Side-chain recognition between a minibinder and an ArsR/SmtB family transcription factor

The target was an ArsR/SmtB family transcription factor from Actinomycetes, or possibly one domain of it: MSRKLPEPSVDELDLTAILGALVDPARRTIMTVMYRGSEPFDCSASTWCANLGLTPPTVSHHFRTLREAGLTRTVVDGRTRNVRVRKEDVESRFPGLLDALLTHEHDMDTIARLARP

The starting design was a minibinder of 64 residues: MTKLEQYLDMLEIIKKVLKSFAKLSREKKGEKKAAPLIKELERSLRKNIKKYFKEAIKEIIENQ

Modelled complex:
Amino acid sequence: MSRKLPEPSVDELDLTAILGALVDPARRTIMTVMYRGSEPFDCSASTWCANLGLTPPTVSHHFRTLREAGLTRTVVDGRTRNVRVRKEDVESRFPGLLDALLTHEHDMDTIARLARP
Amino acid sequence: MTKLEQYLDMLEIIKKVLKSFAKLSREKKGEKKAAPLIKELERSLRKNIKKYFKEAIKEIIENQ
Repeated sequence: MSRKLPEPSVDELDLTAILGALVDPARRTIMTVMYRGSEPFDCSASTWCANLGLTPPTVSHHFRTLREAGLTRTVVDGRTRNVRVRKEDVESRFPGLLDALLTHEHDMDTIARLARP
Repeated sequence: MTKLEQYLDMLEIIKKVLKSFAKLSREKKGEKKAAPLIKELERSLRKNIKKYFKEAIKEIIENQ
């Protein structure tokens, strides 16, 4: 059966942690891909490493940072680590935040390549 | 990415968030929603900018 990895509750979402998680341009690119793209995304997929020019441990750390900040949810189903943006939770606490930070900004070619299913 | 670039990125992020919360404040019944968010943003500003500013200054000094 699937298992949800640990994440903050909606009431625990903290703006300081969220903004700190987004200071890194790779994490902003990852978030924009998932926010603008079509689910599902697999955070263990090798395409993240290839398209971001990063090592597997670095990419794994980025996804963990995003999850622990409360920006994403990860559900493990067999060997697949399905990740999605916690869009409704973040919007309920911080209306307009994701739209303000995760639209159109940079790495459009990289975003387009990664956003494809 | 340099620590100076991280500091500048954090400033730009905070600017975008401030504009978003200000826009919310001007909507109908938005003042009640926006007031606690603006207070939380002010707290986040102090913490995040202080951290990234210190790191940027340290890096500049060490690189001479």

The site combined two stretches of the target. One was largely helical and ran from Leu15 to Arg28; the other ran from Ser92 to Glu105 and included a loop at Phe94, Pro95 and Gly96. The binder laid two helices across a nonpolar surface that included the target's Leu15, Leu19, Val23, Leu97 and Leu101, and formed salt bridges with its Arg28, Arg93 and Glu105. All structures and binding outcomes here were predicted by computer, and none was measured.

The first variant changed the binder's isoleucine 13 to phenylalanine. From the first helix, the isoleucine had touched the target's Leu19, Leu22, Val23 and Leu101. The variant was a far poorer predicted binder than the start. It could not be placed reliably on the target, which suggested that a rigid ring fitted this spot less well than the branched aliphatic chain.

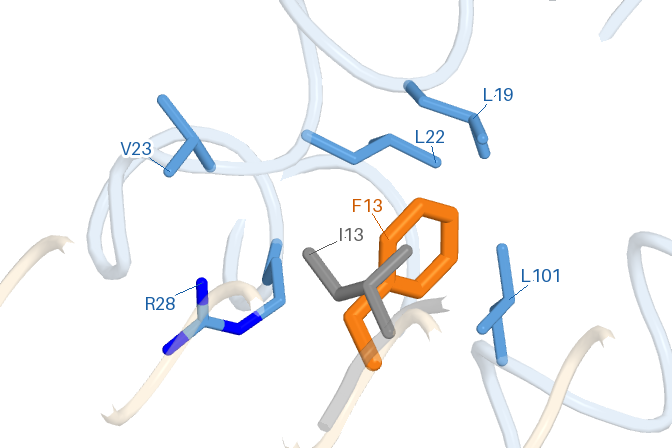
Isoleucine 13 (gray) to phenylalanine (orange), laid onto the earlier design's pose, with target residues Leu19, Leu22, Val23, Arg28 and Leu101 in blue. In every panel, a dashed line is a polar contact in that particular model; some don't hold up in repeat predictions, and the text doesn't count them.

Replacing valine 17 with lysine altered a first-helix residue that had rested against the target's Leu97 and Leu101. A much poorer predicted binder resulted, with no dependable bound arrangement. The likely cost was that of burying a charged amine between leucines, which cannot replace the water it sheds.

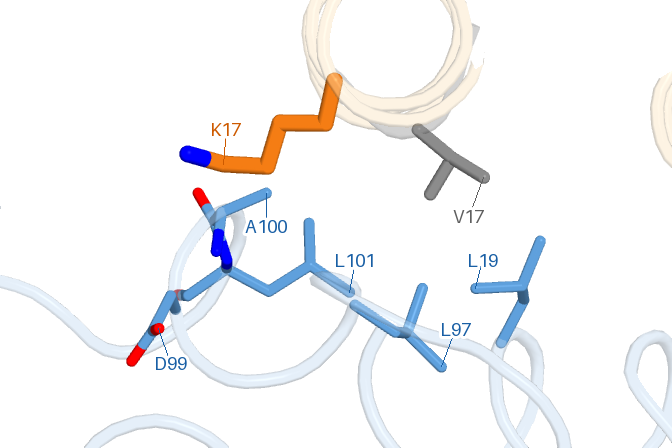
Valine 17 to lysine, overlaid on the earlier pose, with target Leu19, Leu97, Asp99, Ala100 and Leu101.

In the binder's second helix, a variant changed serine 44 to phenylalanine. The serine had lain against the target's Leu15 and Thr16 and formed a hydrogen bond with Thr16. This was a far poorer predicted binder, and its position on the target was uncertain. Phenylalanine had no hydroxyl to keep the bond and was probably too large for so close an approach.

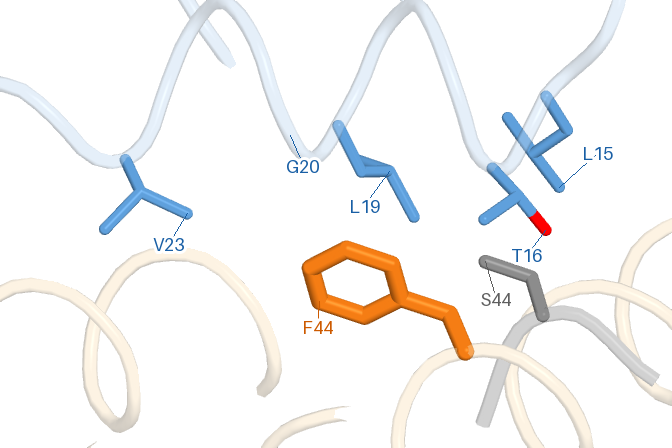
Serine 44 to phenylalanine, with target Leu15, Thr16, Leu19, Gly20 and Val23.

One helical turn along came asparagine 48 to leucine, at a side chain that had been hydrogen-bonded to the backbone of the target's Thr16. The variant was a far better predicted binder and became the best design so far. Leu48 packed against the target's Thr16 and Leu19, while the binder's Met10 and Ile13 lost touch with Leu19, and its Glu40 no longer lay near the like charge of the target's Asp14. Nonpolar packing here was apparently worth more than a hydrogen bond that water could also supply.

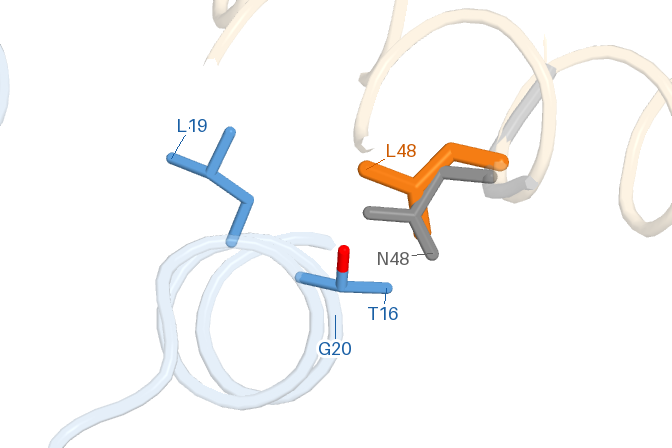
Asparagine 48 to leucine, with target Thr16, Leu19 and Gly20.

With Leu48 carried forward, the next variant combined methionine 1 to phenylalanine with isoleucine 13 to tryptophan. The methionine had touched the target's Pro25, and the isoleucine its Leu101. The result was about as good a predicted binder as before, and neither replacement was kept. Phe1 found no lasting partner, whereas Trp13 reached the target's Leu19, Leu22, Val23, Arg28 and Leu101 and hydrogen-bonded to the Leu101 backbone. Other first-helix contacts were exchanged, and the binder's Ser20 lost its bond to the target's Gly96. Gains and losses may have cancelled, although the two replacements could not be judged separately.

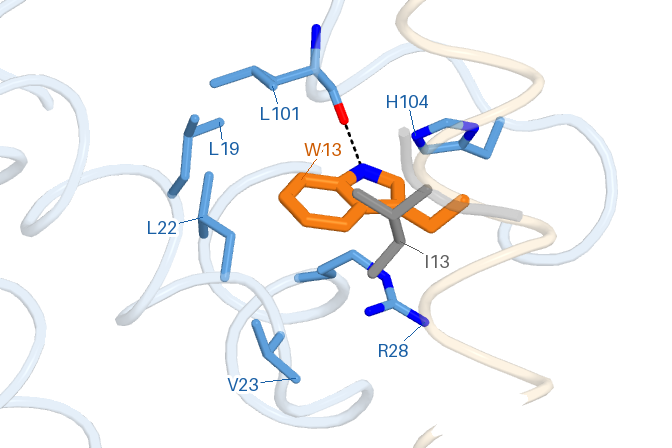
Isoleucine 13 to tryptophan, with the old binder laid onto the new pose beside target Leu19, Leu22, Val23, Arg28, Leu101 and His104.

Isoleucine 13 to phenylalanine was then tried in the Leu48 design, where the isoleucine touched the target's Leu101. It gave a poorer predicted binder. The ring met the target's Leu22, Val23 and Arg28 instead. The binder gained contacts through Ser20 and Phe21, but its Met1, Lys16 and Val17 parted from the target's Pro25, Leu101 and Leu97, respectively. As with tryptophan, making room for a ring seemed to disturb the seating of the first helix.

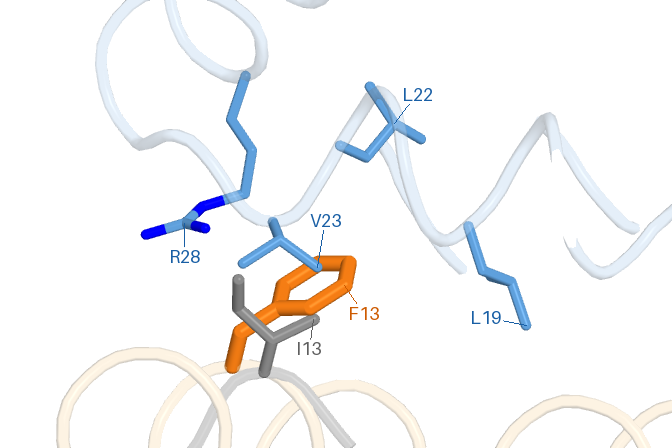
Isoleucine 13 to phenylalanine, with the old binder laid onto the new pose beside target Leu19, Leu22, Val23 and Arg28.

Another variant changed tyrosine 52 to glutamine, at a second-helix position that leaned on the target's Val23. It was a much poorer predicted binder than the best design so far. Gln52 still reached Val23, and contacts elsewhere changed only modestly. A flexible polar amide probably covered the valine less effectively than a broad aromatic ring.

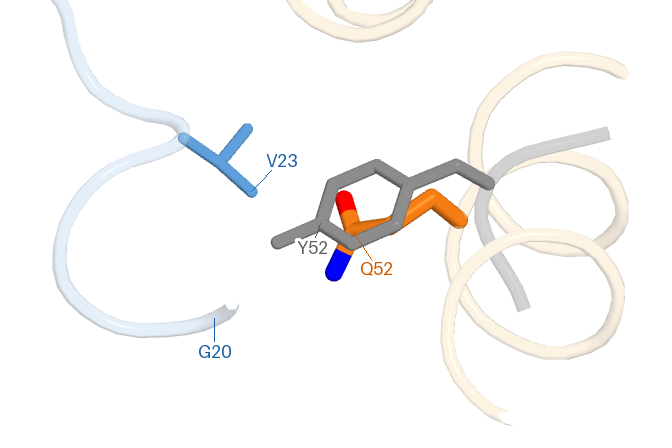
Tyrosine 52 to glutamine, with target Gly20 and Val23.

Serine 44 to aspartate followed. In the Leu48 design, the serine sat against the target's Leu15 and Thr16 and hydrogen-bonded to both the backbone and the side chain of Thr16. The replacement made a far poorer predicted binder, for which no convincing complex emerged. Aspartate was larger, charged and unable to donate a hydrogen bond, so it was presumably a poor substitute for a closely held hydroxyl.

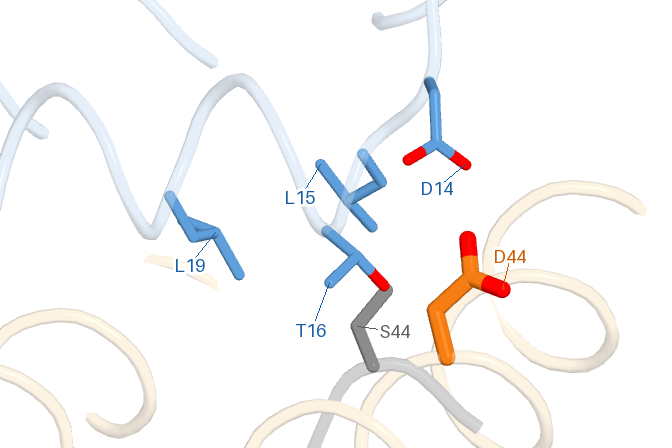
Serine 44 to aspartate, with target Asp14, Leu15, Thr16 and Leu19.

The neighbouring replacement, leucine 45 to methionine, involved a binder residue with no persistent target contact. This variant was a better predicted binder and took over as the best design so far. Met45 made no lasting contact either, so the interface offered no explanation. An effect on packing within the binder was possible but unproven.

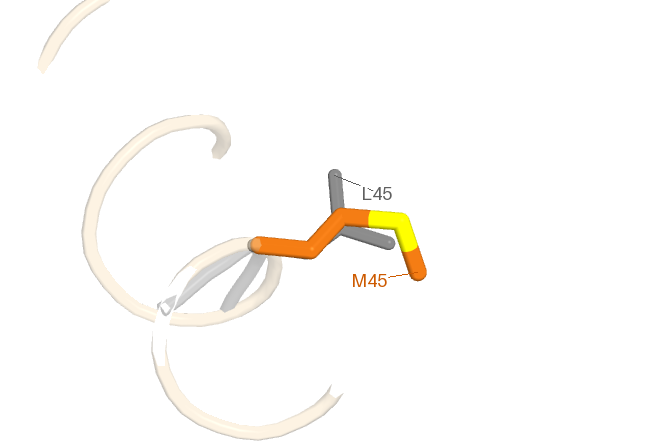
Leucine 45 to methionine, with no target residue near enough to be drawn.

On the design carrying Met45 and Leu48, isoleucine 13 to glycine was paired with isoleucine 14 to phenylalanine. Here Ile13 had touched the target's Leu22, Val23 and Leu101, while Ile14 had no regular contact. Together they gave a better predicted binder, and both were carried forward. Gly13 only grazed Leu101, and Phe14 settled against the target's Leu19. The binder's Gln6 and Leu48 also gained contact with the target's Pro25 and Gly20, respectively, while its Lys16 left Leu101. Moving bulk from position 13 to 14 may have seated the helix more comfortably, but neither replacement could be credited alone.

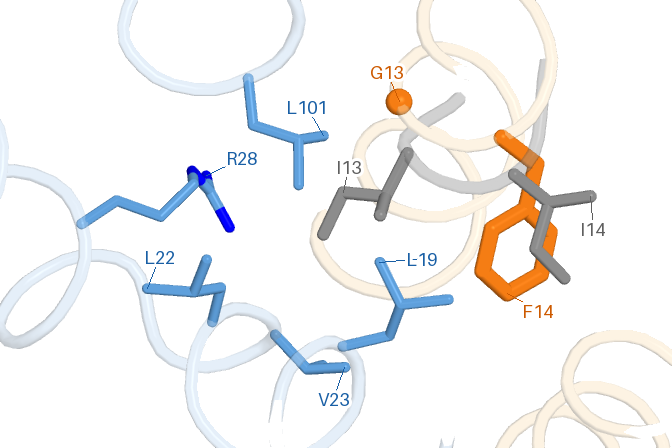
Isoleucine 13 to glycine and isoleucine 14 to phenylalanine, with target Leu19, Leu22, Val23, Arg28 and Leu101.

The next variant changed serine 44 to arginine. The serine had retained its packing against the target's Leu15 and Thr16 and its hydrogen bonding to Thr16. The outcome was a far poorer predicted binder with no well-defined placement. A long, charged side chain probably could not be housed where the second helix ran so near the target.

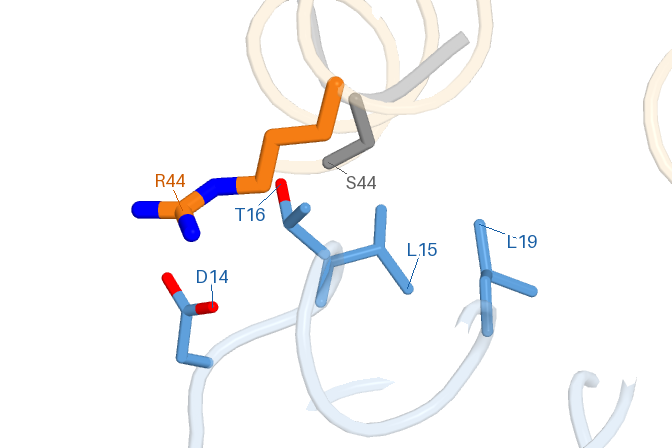
Serine 44 to arginine, overlaid on the earlier pose, with target Asp14, Leu15, Thr16 and Leu19.

Serine 44 to valine put a compact nonpolar group in place of the same partner of the target's Leu15 and Thr16. This too was a much poorer predicted binder, and no reliable complex was obtained. Since even valine fared like phenylalanine, aspartate and arginine, the position appeared to need serine's small size, its hydroxyl, or both.

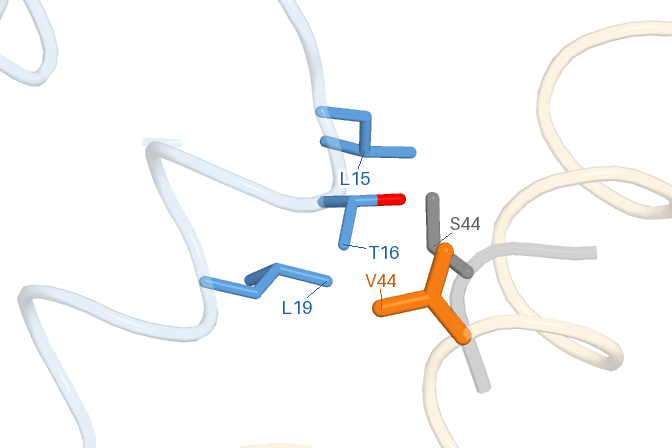
Serine 44 to valine, with target Leu15, Thr16 and Leu19.

In the first helix, glutamine 6 to glutamate was combined with glycine 13 to tryptophan. The glutamine had rested on the target's Pro25, and the glycine had just brushed its Leu101. The pair yielded a poorer predicted binder. Glu6 lost its contact, while Trp13 lay against the target's Leu22, Arg28 and Leu101 and hydrogen-bonded to the Leu101 backbone. The binder shifted, gaining contacts with the target's Ala100 and His104 but losing those of Phe14 with Leu19, Val17 with Leu97 and Ser20 with Gly96. The large ring may have displaced the helix, though the glutamate could also have contributed.

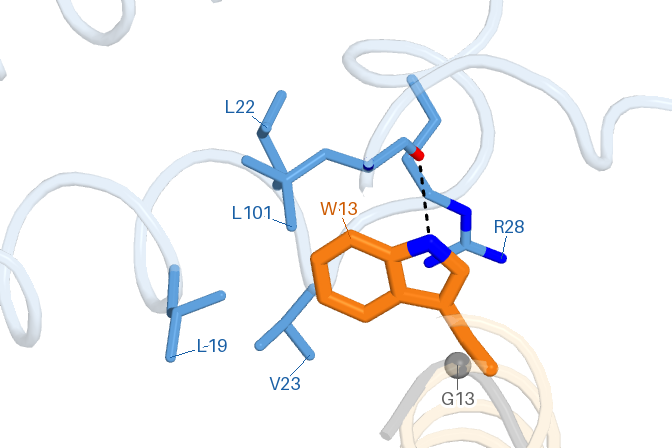
Glycine 13 to tryptophan, with the old binder laid onto the new pose beside target Leu19, Leu22, Val23, Arg28 and Leu101.

Lysine 33 to threonine changed a second-helix residue in glancing contact with the target's Ser92 and Pro95. The variant proved a far poorer predicted binder. Thr33 had no sustained contact, but so small a loss hardly explained the result. Threonine's lower preference for helices might have played a part.

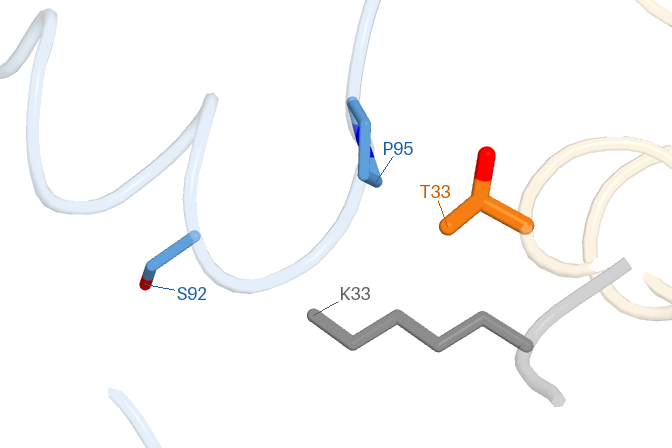
Lysine 33 to threonine, with target Ser92 and Pro95.

Serine 20 to aspartate and leucine 24 to lysine came together in the first helix. The serine had hydrogen-bonded to the backbone of the target's Gly96, and the leucine had covered its Pro95. The combination was a much poorer predicted binder. In a shifted complex, Asp20 touched the target's Ala100, and Lys24 only skimmed its Gly96, Asp99 and Ala100. The binder's Leu41 gained the target's Leu19, but its Gln6, Val17 and Phe21 lost Pro25, Leu97 and Phe94, respectively. One or both new charges probably suited this uncharged loop badly.

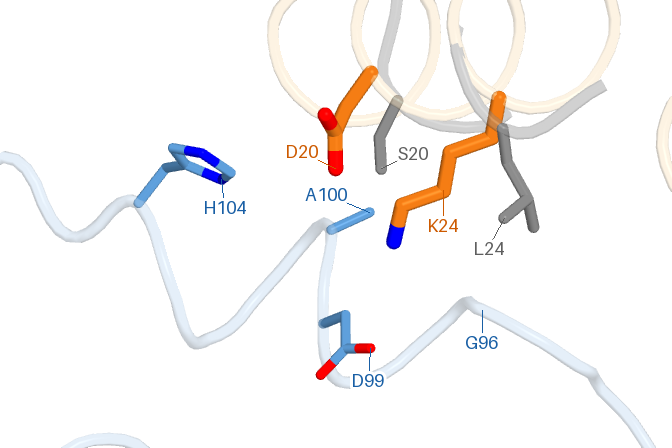
Serine 20 to aspartate and leucine 24 to lysine, with the old binder laid onto the new pose beside target Gly96, Asp99, Ala100 and His104.

Glutamate 40 to aspartate shortened a second-helix side chain that had touched the target's Leu15 and Phe94 and formed a salt bridge with its Arg93. The variant was neither a clearly better nor a clearly poorer predicted binder, and the glutamate stayed. Asp40 kept only the Leu15 contact, implying that the salt bridge and the touch on Phe94 added little. Exposed ion pairs often gain little over separate hydration.

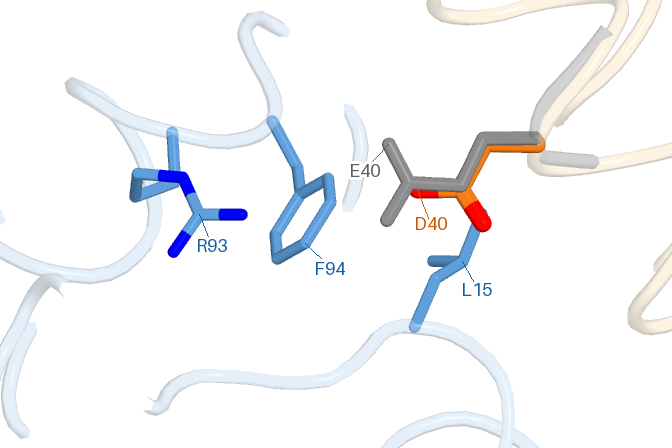
Glutamate 40 to aspartate, with target Leu15, Arg93 and Phe94.

Another variant joined lysine 16 to glycine with glutamate 40 to isoleucine. The lysine, in the first helix, had touched the target's Ala100 and paired with its Glu105, while the glutamate had met Leu15, Arg93 and Phe94. A far poorer predicted binder emerged, with no trustworthy bound structure. Neither new residue could form a salt bridge, and glycine may have loosened a helix that already contained Gly13. The aspartate variant argued against loss of the Arg93 bridge as the sole cause, but the blame could not be divided further.

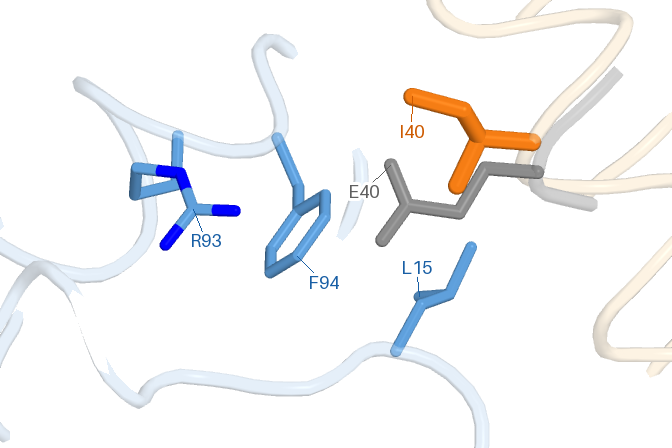
Glutamate 40 to isoleucine, with target Leu15, Arg93 and Phe94.

Tyrosine 52 to leucine placed an aliphatic side chain where the binder's ring had lain on the target's Val23. It made a much poorer predicted binder, although Leu52 still touched Val23. Both glutamine and leucine had therefore kept the contact without matching tyrosine. The contacts did not show why, but the breadth of the ring or its hydroxyl may have mattered.

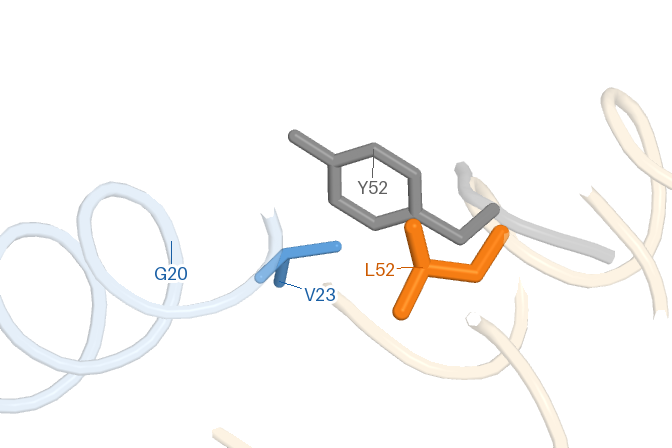
Tyrosine 52 to leucine, with target Gly20 and Val23.

The best design overall carried isoleucine 13 to glycine, isoleucine 14 to phenylalanine, leucine 45 to methionine and asparagine 48 to leucine. It was a far better predicted binder than the start, and its interface was modelled with confidence.

Its sequence was: MTKLEQYLDMLEGFKKVLKSFAKLSREKKGEKKAAPLIKELERSMRKLIKKYFKEAIKEIIENQ

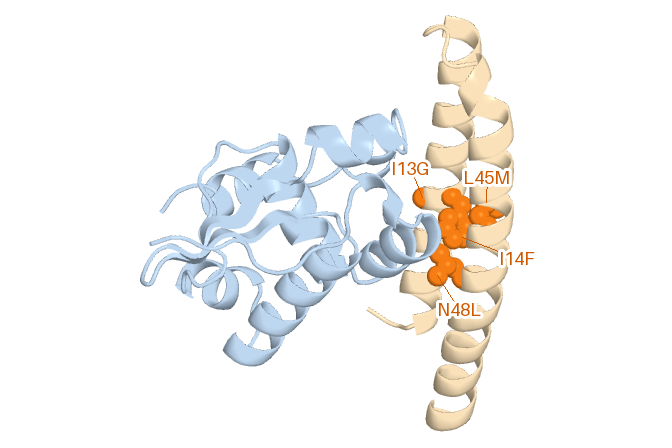
The whole final complex, with the target in pale blue, the binder in pale orange and the side chains that differ from the start as orange spheres.

The predictions favored a binder that covered the target's nonpolar surface with well-fitted nonpolar side chains. The clearest gain came from leucine at binder position 48, against the target's Thr16 and Leu19. Valine at 17 suited the target's Leu97 and Leu101, and tyrosine at 52 suited its Val23. Glycine at 13 with phenylalanine at 14 was favored as a pair, and methionine at 45 helped without a direct contact. Close to the target's backbone, the predictions favored serine at 44, bonded to Thr16, and the pairing of serine at 20 with leucine at 24 beside Gly96 and Pro95. Position 40 accepted either acidic residue.

The predictions disfavored every replacement tried for the binder's Ser44 and Tyr52, as well as lysine at 17, threonine at 33, charges introduced together at 20 and 24, and glycine at 16 combined with isoleucine at 40. No variant with an aromatic ring at position 13 improved predicted binding, even when the ring touched more of the target. New contacts seemed to help only when the rest of the binder stayed well seated.